Fitting a minibinder to UDP-2,3-diacylglucosamine hydrolase

How can a small protein cover a surface that is both greasy and charged? This site on UDP-2,3-diacylglucosamine hydrolase from Haemophilus influenzae sets a tryptophan, leucines and a cysteine beside positively charged arginines.

Target sequence: MKHSYFISDLHLSETQPELTALFVDFMQNLAPQAERLYILGDLFDFWIGDDEQSALIQQVKDLIKFVSDQGVQCYFQHGNRDFLIGERFSKETGAQLLPDYQLITLYDKKILLCHGDTLCIDDEAYQQFRRRVHQKWLQRLFLCLPLKVRVIIAEKIRAKSNQDKQAKSQEIMDVNQAFTAEKVQEFGVNLLIHGHTHREAIHQQEEFTRIVLGDWRKNYASILKMDESGEFGFIKD

Starting binder, 82 residues: SFDDLSIPEMIALTRRMMRVIREIIAEVKEDLREVQEALAHADGENAKEDKDDIKFYKLGIKISRALLRFNQRLLNKLLRKQ

Co-folded model of the target and the binder:
């Protein structure tokens, strides 16, 4: 039976090898059997440019390349931590880059895909930050900096973000329900899959179903499976 | 890395970087002019955001010019070694 996987918010880093081990296991034992693999952002804890080299980055790219080479259609959608992933990553892994909102048809379902950060419109500080850092001229200027300088900037941004999150309520950092419904209606779908908020759930709402991908944690990989019959659910074990 | 390059290769890379920075400055200057024009014709509701955007673009130009000057000094040093 044909099936596909959706994951996001792994936040892979050298400091959390347990998460990398979960990704290795998934990419070696489950992903090669899928028709499609969707990575809806925040695969890495932070991405500073396609020219960064590390053992972790190479291992992740090799695993995605391996799955792509098995005939799995791999897709990557940018998250708020790894939006600088670009064409070199895509070429080296075989993963196709997706826009911020992607309509797909899978197993006779029309599905809207996004990372989820753009739905959190009540977090005005984040939305202003996002608007600024998504400007192409600023991204090109950042990529002109030496890698060591980019690392320092990224660490300062991460520290500021963590400090700001301690001051924000969960309601402000969650998706705005009215805006989300408007976006779903704009694309004409009854199924939305997103991550970012980390609250793994399947919400049966009046006009549509909203599936939230969870973050990966020690001993838990949040993996949504959808099969060709149209059944879907998070993998248990 | 830059450290593994020959002097001619370092020169070529530095020249390419300077071209990219000049292109960024030109793009940001155009964006800045557009926001300044919009603010001059403002309906009022976005005036604070437009003023903040103007500051942001001006800072971007200032940083880009500083980076261009750094690369010019590097280029001059490399040319003397050639």

All structures and binding effects here are computed predictions, not experimental findings. Each design mutates the best binder so far, called the incumbent.

Design 1. The binder's I24, on helix 1, rests against target W137, R140 and L141, while its E49, on helix 2, forms a salt bridge with target R131. Is binding lower or higher after I24V/E49Q? Prediction: Neither; essentially the same, so the start remains the incumbent. Valine keeps only W137, and glutamine lies against R131 without the charge pairing. Other shifts, including a new salt bridge from binder D52 to target R132, may compensate.

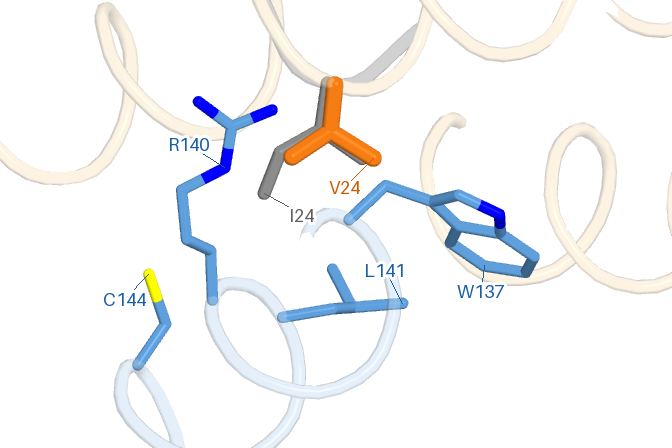
I24V near target W137, R140, L141 and C144, with the old side chain gray, the new one orange and target residues blue. Throughout, dashed lines are the polar contacts of just the one model drawn; only those that persist from model to model count as bonds in the text.

Design 2. E49Y alone replaces the glutamate paired with target R131. Is there reason to worry about binding? Prediction: No, it seems to leave binding alone, and the incumbent stays. Tyrosine only grazes R131, which suggests that this salt bridge is worth little, as is common for charge pairs exposed to water.

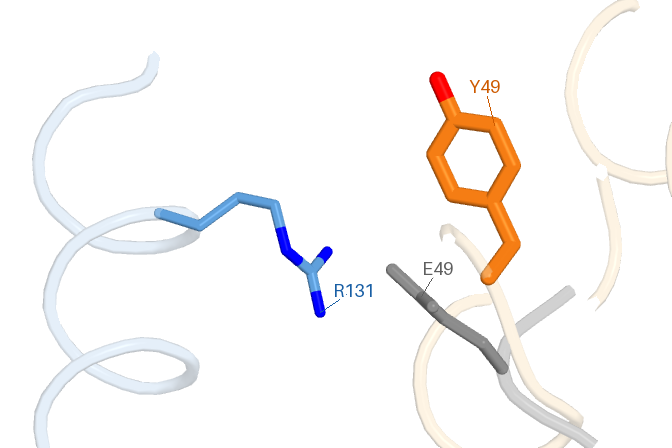
E49Y beside target R131.

Design 3. Binder D31, on helix 1, makes only glancing contact with target W137. Gain, loss or no change from D31L? Prediction: Gain, and D31L is carried forward. Leucine's contact with W137 is just as marginal, so contacts do not explain the result. It may help by removing a charge beside the ring, or because leucine suits a helix better than aspartate does.

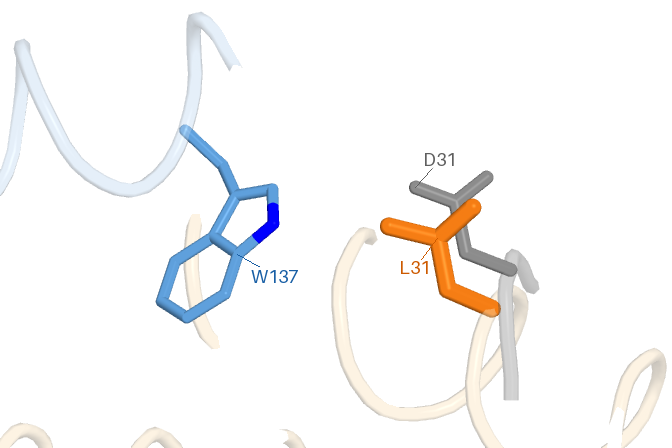
D31L beside target W137.

Design 4. Binder V28, on helix 1, sits against target W137. Does V28I favour binding or disfavour it? Prediction: Disfavours it. Isoleucine still meets W137, but binder E27 now leans on that ring too and loses its salt bridge to target R140. Even one extra methylene may be enough to disturb a snug fit.

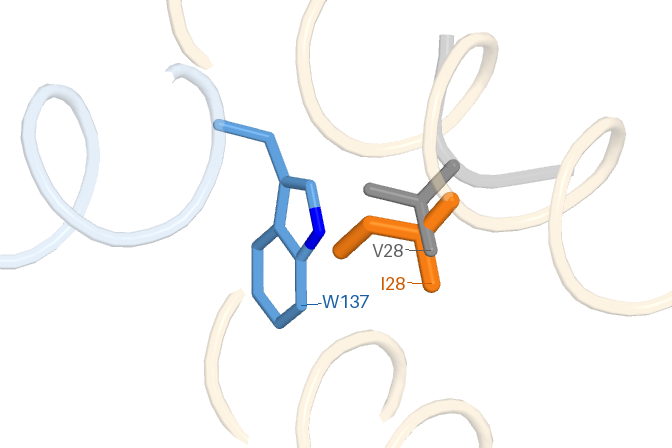
V28I beside target W137.

Design 5. I24Y puts an aromatic ring where isoleucine meets target W137, R140 and L141. Is binding lower or higher afterwards? Prediction: Much lower. The binder can no longer be placed on the target with confidence. A likely reason is that tyrosine is too large for a space that accepts isoleucine or valine.

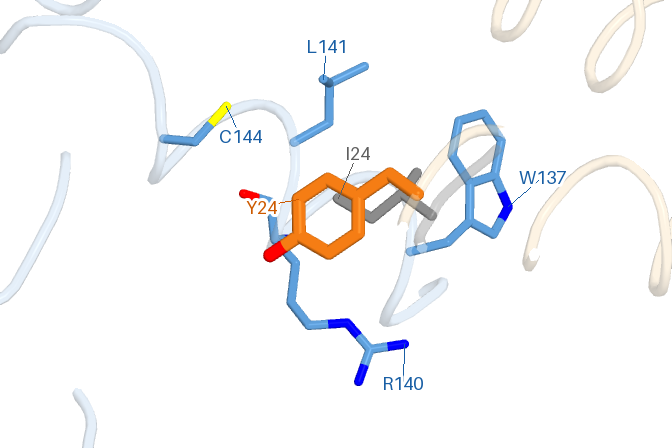
I24Y with target W137, R140, L141 and C144.

Design 6. V28F swaps the valine against target W137 for phenylalanine. Should that be a worry? Prediction: Yes, binding is expected to worsen sharply, and no reliable bound arrangement emerges. Aromatic rings can stack on tryptophan, but only given room, and the milder loss with isoleucine already suggests there is little here.

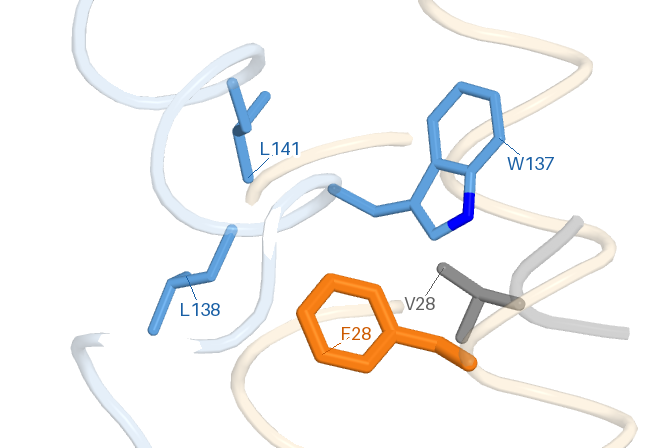
V28F with target W137, L138 and L141.

Design 7. Binder N46, on helix 2, has no lasting contact with the target. Gain, loss or no change from N46D? Prediction: No appreciable change, and the mutation is not kept. Aspartate finds no partner either. Binder L31 and L67 settle against target W137 and C144 respectively, to no evident benefit.

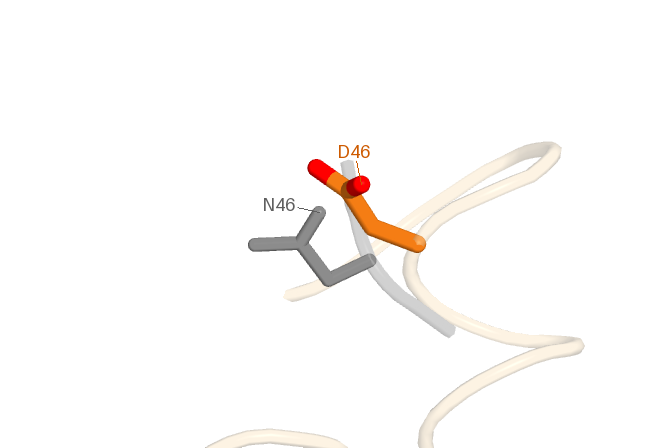
N46D, with no target residue near enough to draw.

Design 8. Binder P8, on helix 1, has no regular target partner, and S64, on helix 2, just brushes target L141. Does P8K/S64M favour binding or disfavour it? Prediction: Disfavours it. Lysine stays unengaged, methionine presses on target W137 and L141, and the binder's N-terminal end reaches target L147 and K148. However, binder F56 and L67 lose target L138 and L145 respectively, and the E49 salt bridge breaks. Methionine may displace helix 2, though neither mutation is tested alone.

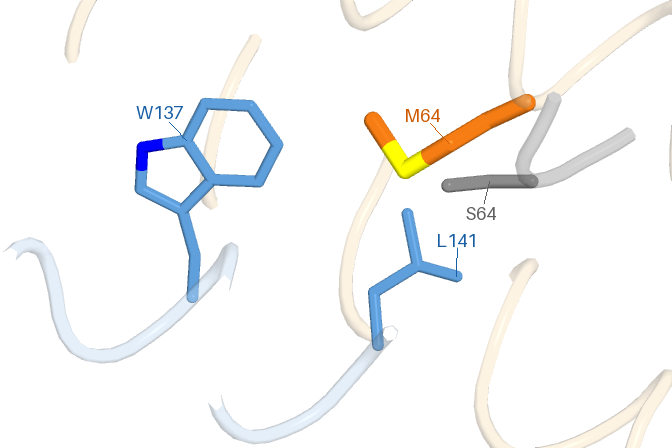
S64M with target W137 and L141.

Design 9. Binder V28 and Y57 meet target W137 from different helices. Is binding lower or higher after V28W/Y57V? Prediction: Far lower, with no trustworthy model of the complex. Crowding by tryptophan would fit the other results at position 28, but losing the tyrosine ring may also contribute.

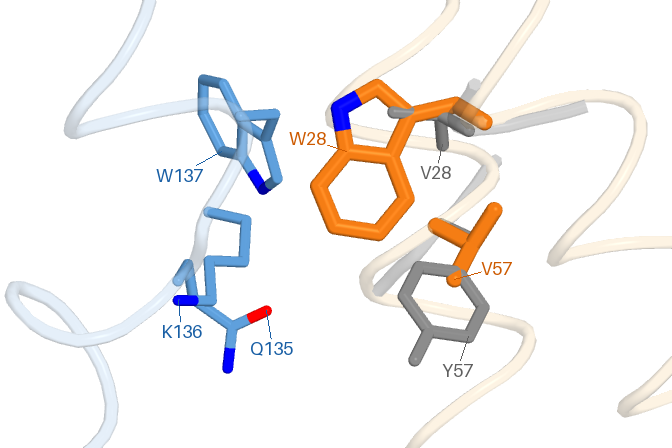
V28W/Y57V with target Q135, K136 and W137, the old binder overlaid on the new pose.

Design 10. V20W changes a helix 1 valine that scarcely reaches target C144. Is that cause for concern? Prediction: Yes, binding should weaken. Tryptophan does lie against C144, while binder L31 meets target W137 and binder Y57 hydrogen-bonds to target Q135. These added contacts do not explain the loss, though accommodating the bulky ring may strain the fit.

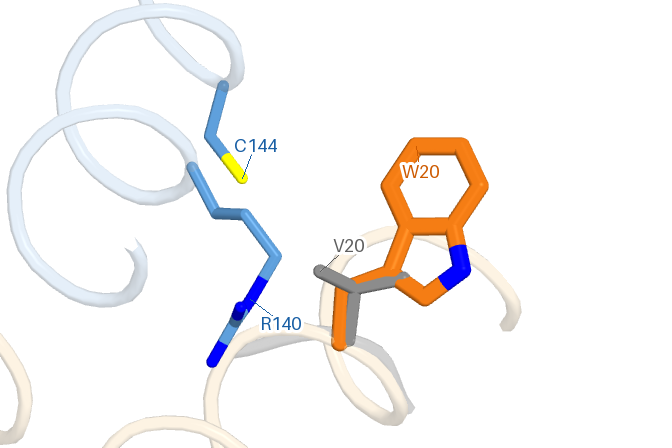
V20W with target R140 and C144.

Design 11. Binder E23, on helix 1, skims target R140, and V28 rests on target W137. Gain, loss or no change from E23W/V28I? Prediction: Loss. The new tryptophan lies along R140 and isoleucine keeps W137, but binder L67 leaves target L145. V28I is unfavourable alone, so it may account for the loss without any harm from E23W.

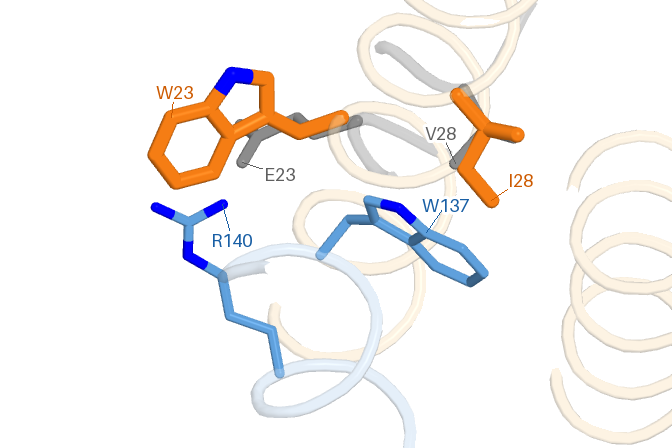
E23W/V28I with target W137 and R140.

Design 12. Binder L31 lies at the fringe of target W137, while D53, on helix 2, forms salt bridges with target R131 and R132. Does L31I/D53Y favour binding or disfavour it? Prediction: Disfavours it. Isoleucine remains peripheral, and tyrosine rests on R132 without either bridge. The lost charge pairing is the likelier cause, although L31I could share the blame.

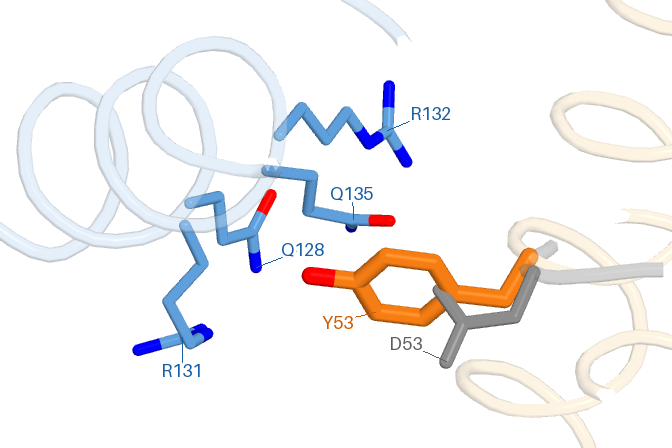
D53Y with target Q128, R131, R132 and Q135.

Design 13. Binder E23 is only just in reach of target R140, whereas Y57 sits against target W137. Is binding lower or higher after E23Y/Y57N? Prediction: Much lower. The new tyrosine has no settled partner, asparagine only grazes target Q135 and W137, and binder E49 loses its salt bridge. Removing aromatic cover from W137 probably matters most, but that change is not isolated.

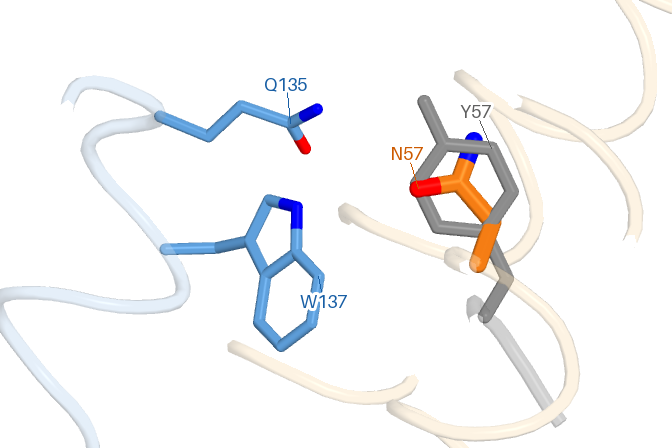
Y57N with target Q135 and W137.

Design 14. V20K/E49Q replaces the valine that brushes target C144 and the glutamate paired with target R131. Should that be a worry? Prediction: No, it should enhance binding, and both mutations join D31L in the incumbent. Lysine hardly meets C144, and glutamine only skims target Q128, R131 and R132, so contacts offer no clear explanation. The neutral result with E49Q in design 1 hints at a role for lysine, but I24V could mask a benefit there.

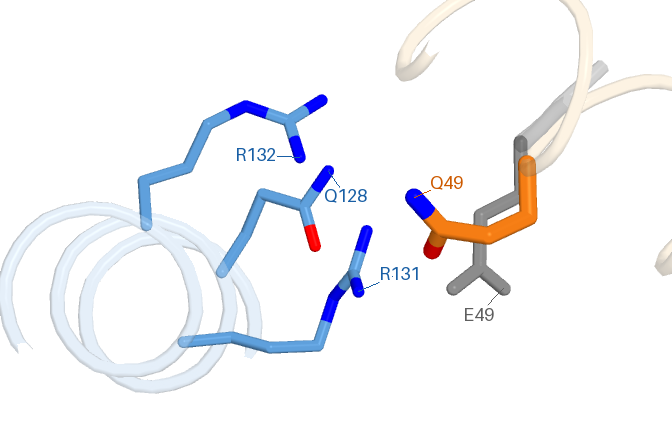
E49Q with target Q128, R131 and R132.

Design 15. Binder M17, on helix 1, rests on target C144, while F70, on helix 2, has no consistent target contact. Gain, loss or no change from M17T/F70A? Prediction: A slight gain, and both are carried forward. Threonine keeps C144, and alanine stays unengaged. Binder K20 now settles on C144, and binder Q49 on target R131. Smaller side chains may allow closer seating, though neither mutation can be credited alone.

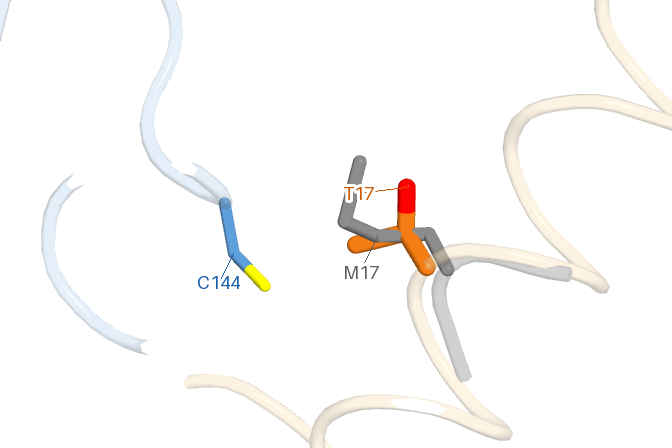
M17T beside target C144.

Design 16. Binder Q49 lies against target R131, and S64 lightly touches target L141. Does Q49Y/S64V favour binding or disfavour it? Prediction: Strongly disfavours it. Valine engages L141, but tyrosine has no stable partner, and binder T17 and F56 lose target C144 and L138 respectively. Tyrosine at 49 is tolerated in design 2, and both designs that enlarge S64 lose the L138 contact, so crowding at 64 is plausible. Losing glutamine may also cost something.

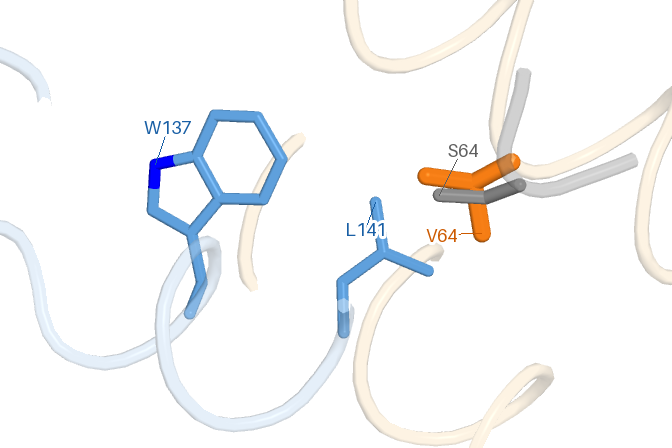
S64V with target W137 and L141.

Design 17. Binder K20 sits on target C144, and V28 on target W137. Is binding lower or higher after K20F/V28I? Prediction: Far lower. Phenylalanine reaches target R140 and C144, isoleucine keeps W137, and binder D52 gains polar links to target Q128 and R132, but binder T17 and Q49 lose their packing. The known drawback of V28I may combine with that of a bulky ring at 20, as suggested by design 10.

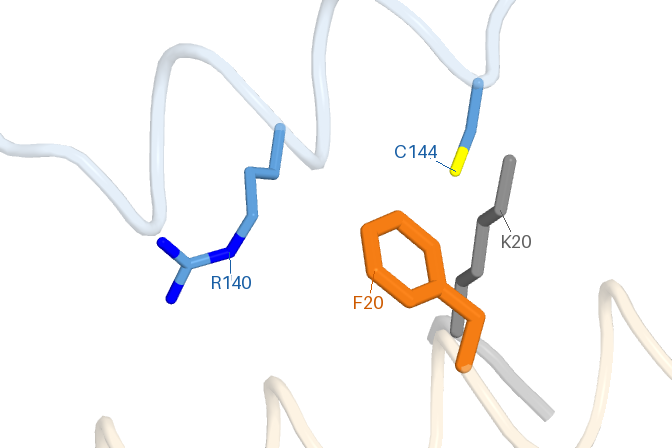
K20F with target R140 and C144.

Design 18. I24F/D53W replaces the isoleucine among target W137, R140 and L141 and the aspartate bridging target R131 and R132. Is there reason to worry? Prediction: Yes, binding is expected to worsen greatly. The binder's placement is too uncertain for its contacts to be read. Overfilling position 24 and removing the charge at 53 would each fit earlier results.

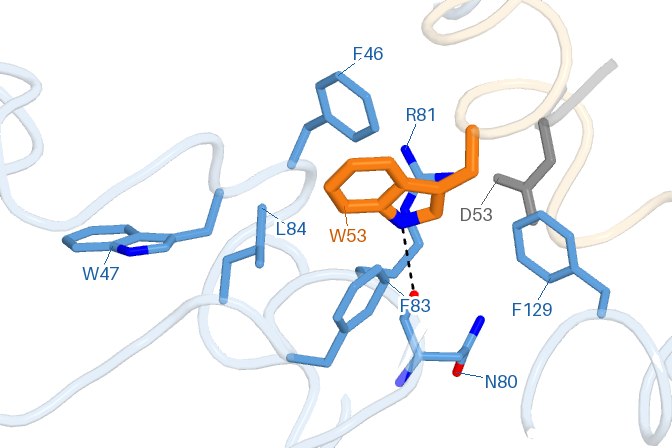
D53W with target F46, W47, N80, R81, F83, L84 and F129, the old binder overlaid on the new pose.

Which design comes out best? Design 15, carrying M17T/V20K/D31L/E49Q/F70A, is predicted to bind far better than the start, and its interface is modelled with confidence.

Final sequence: SFDDLSIPEMIALTRRTMRKIREIIAEVKELLREVQEALAHADGENAKQDKDDIKFYKLGIKISRALLRANQRLLNKLLRKQ

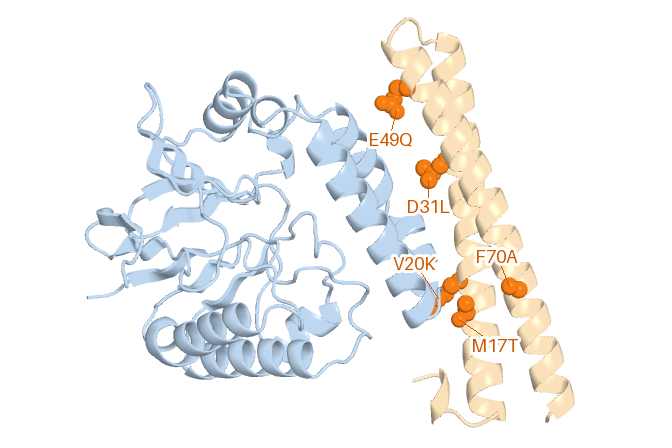
The final complex, with the target pale blue, the binder pale orange and side chains that differ from the start as orange spheres.

What does this target want from a binder? The predictions favour a closely fitted hydrophobic cluster around target W137, built from binder I24, V28, F56 and Y57. That means a modest aliphatic side chain at 24, valine at 28 and probably aromatic rings at 56 and 57, although 56 is never varied. Binder T17, K20 and I21 extend the interface over target C144, and binder L67 covers target L145.

Beside this cluster, the favoured design keeps acidic side chains at binder 53, facing target R131 and R132, and at 27, facing target R140. The acid at 49 appears dispensable. Leucine is preferred to aspartate at 31, while V20K/E49Q and, slightly, M17T/F70A are favoured as pairs.

The predictions argue against aromatic rings at 20 or 24 and anything larger than valine at 28. Less certainly, because the evidence comes from paired mutations, they also argue against enlarging S64 or giving up D53 or Y57. At this site, extra bulk often adds modelled contacts while weakening predicted binding.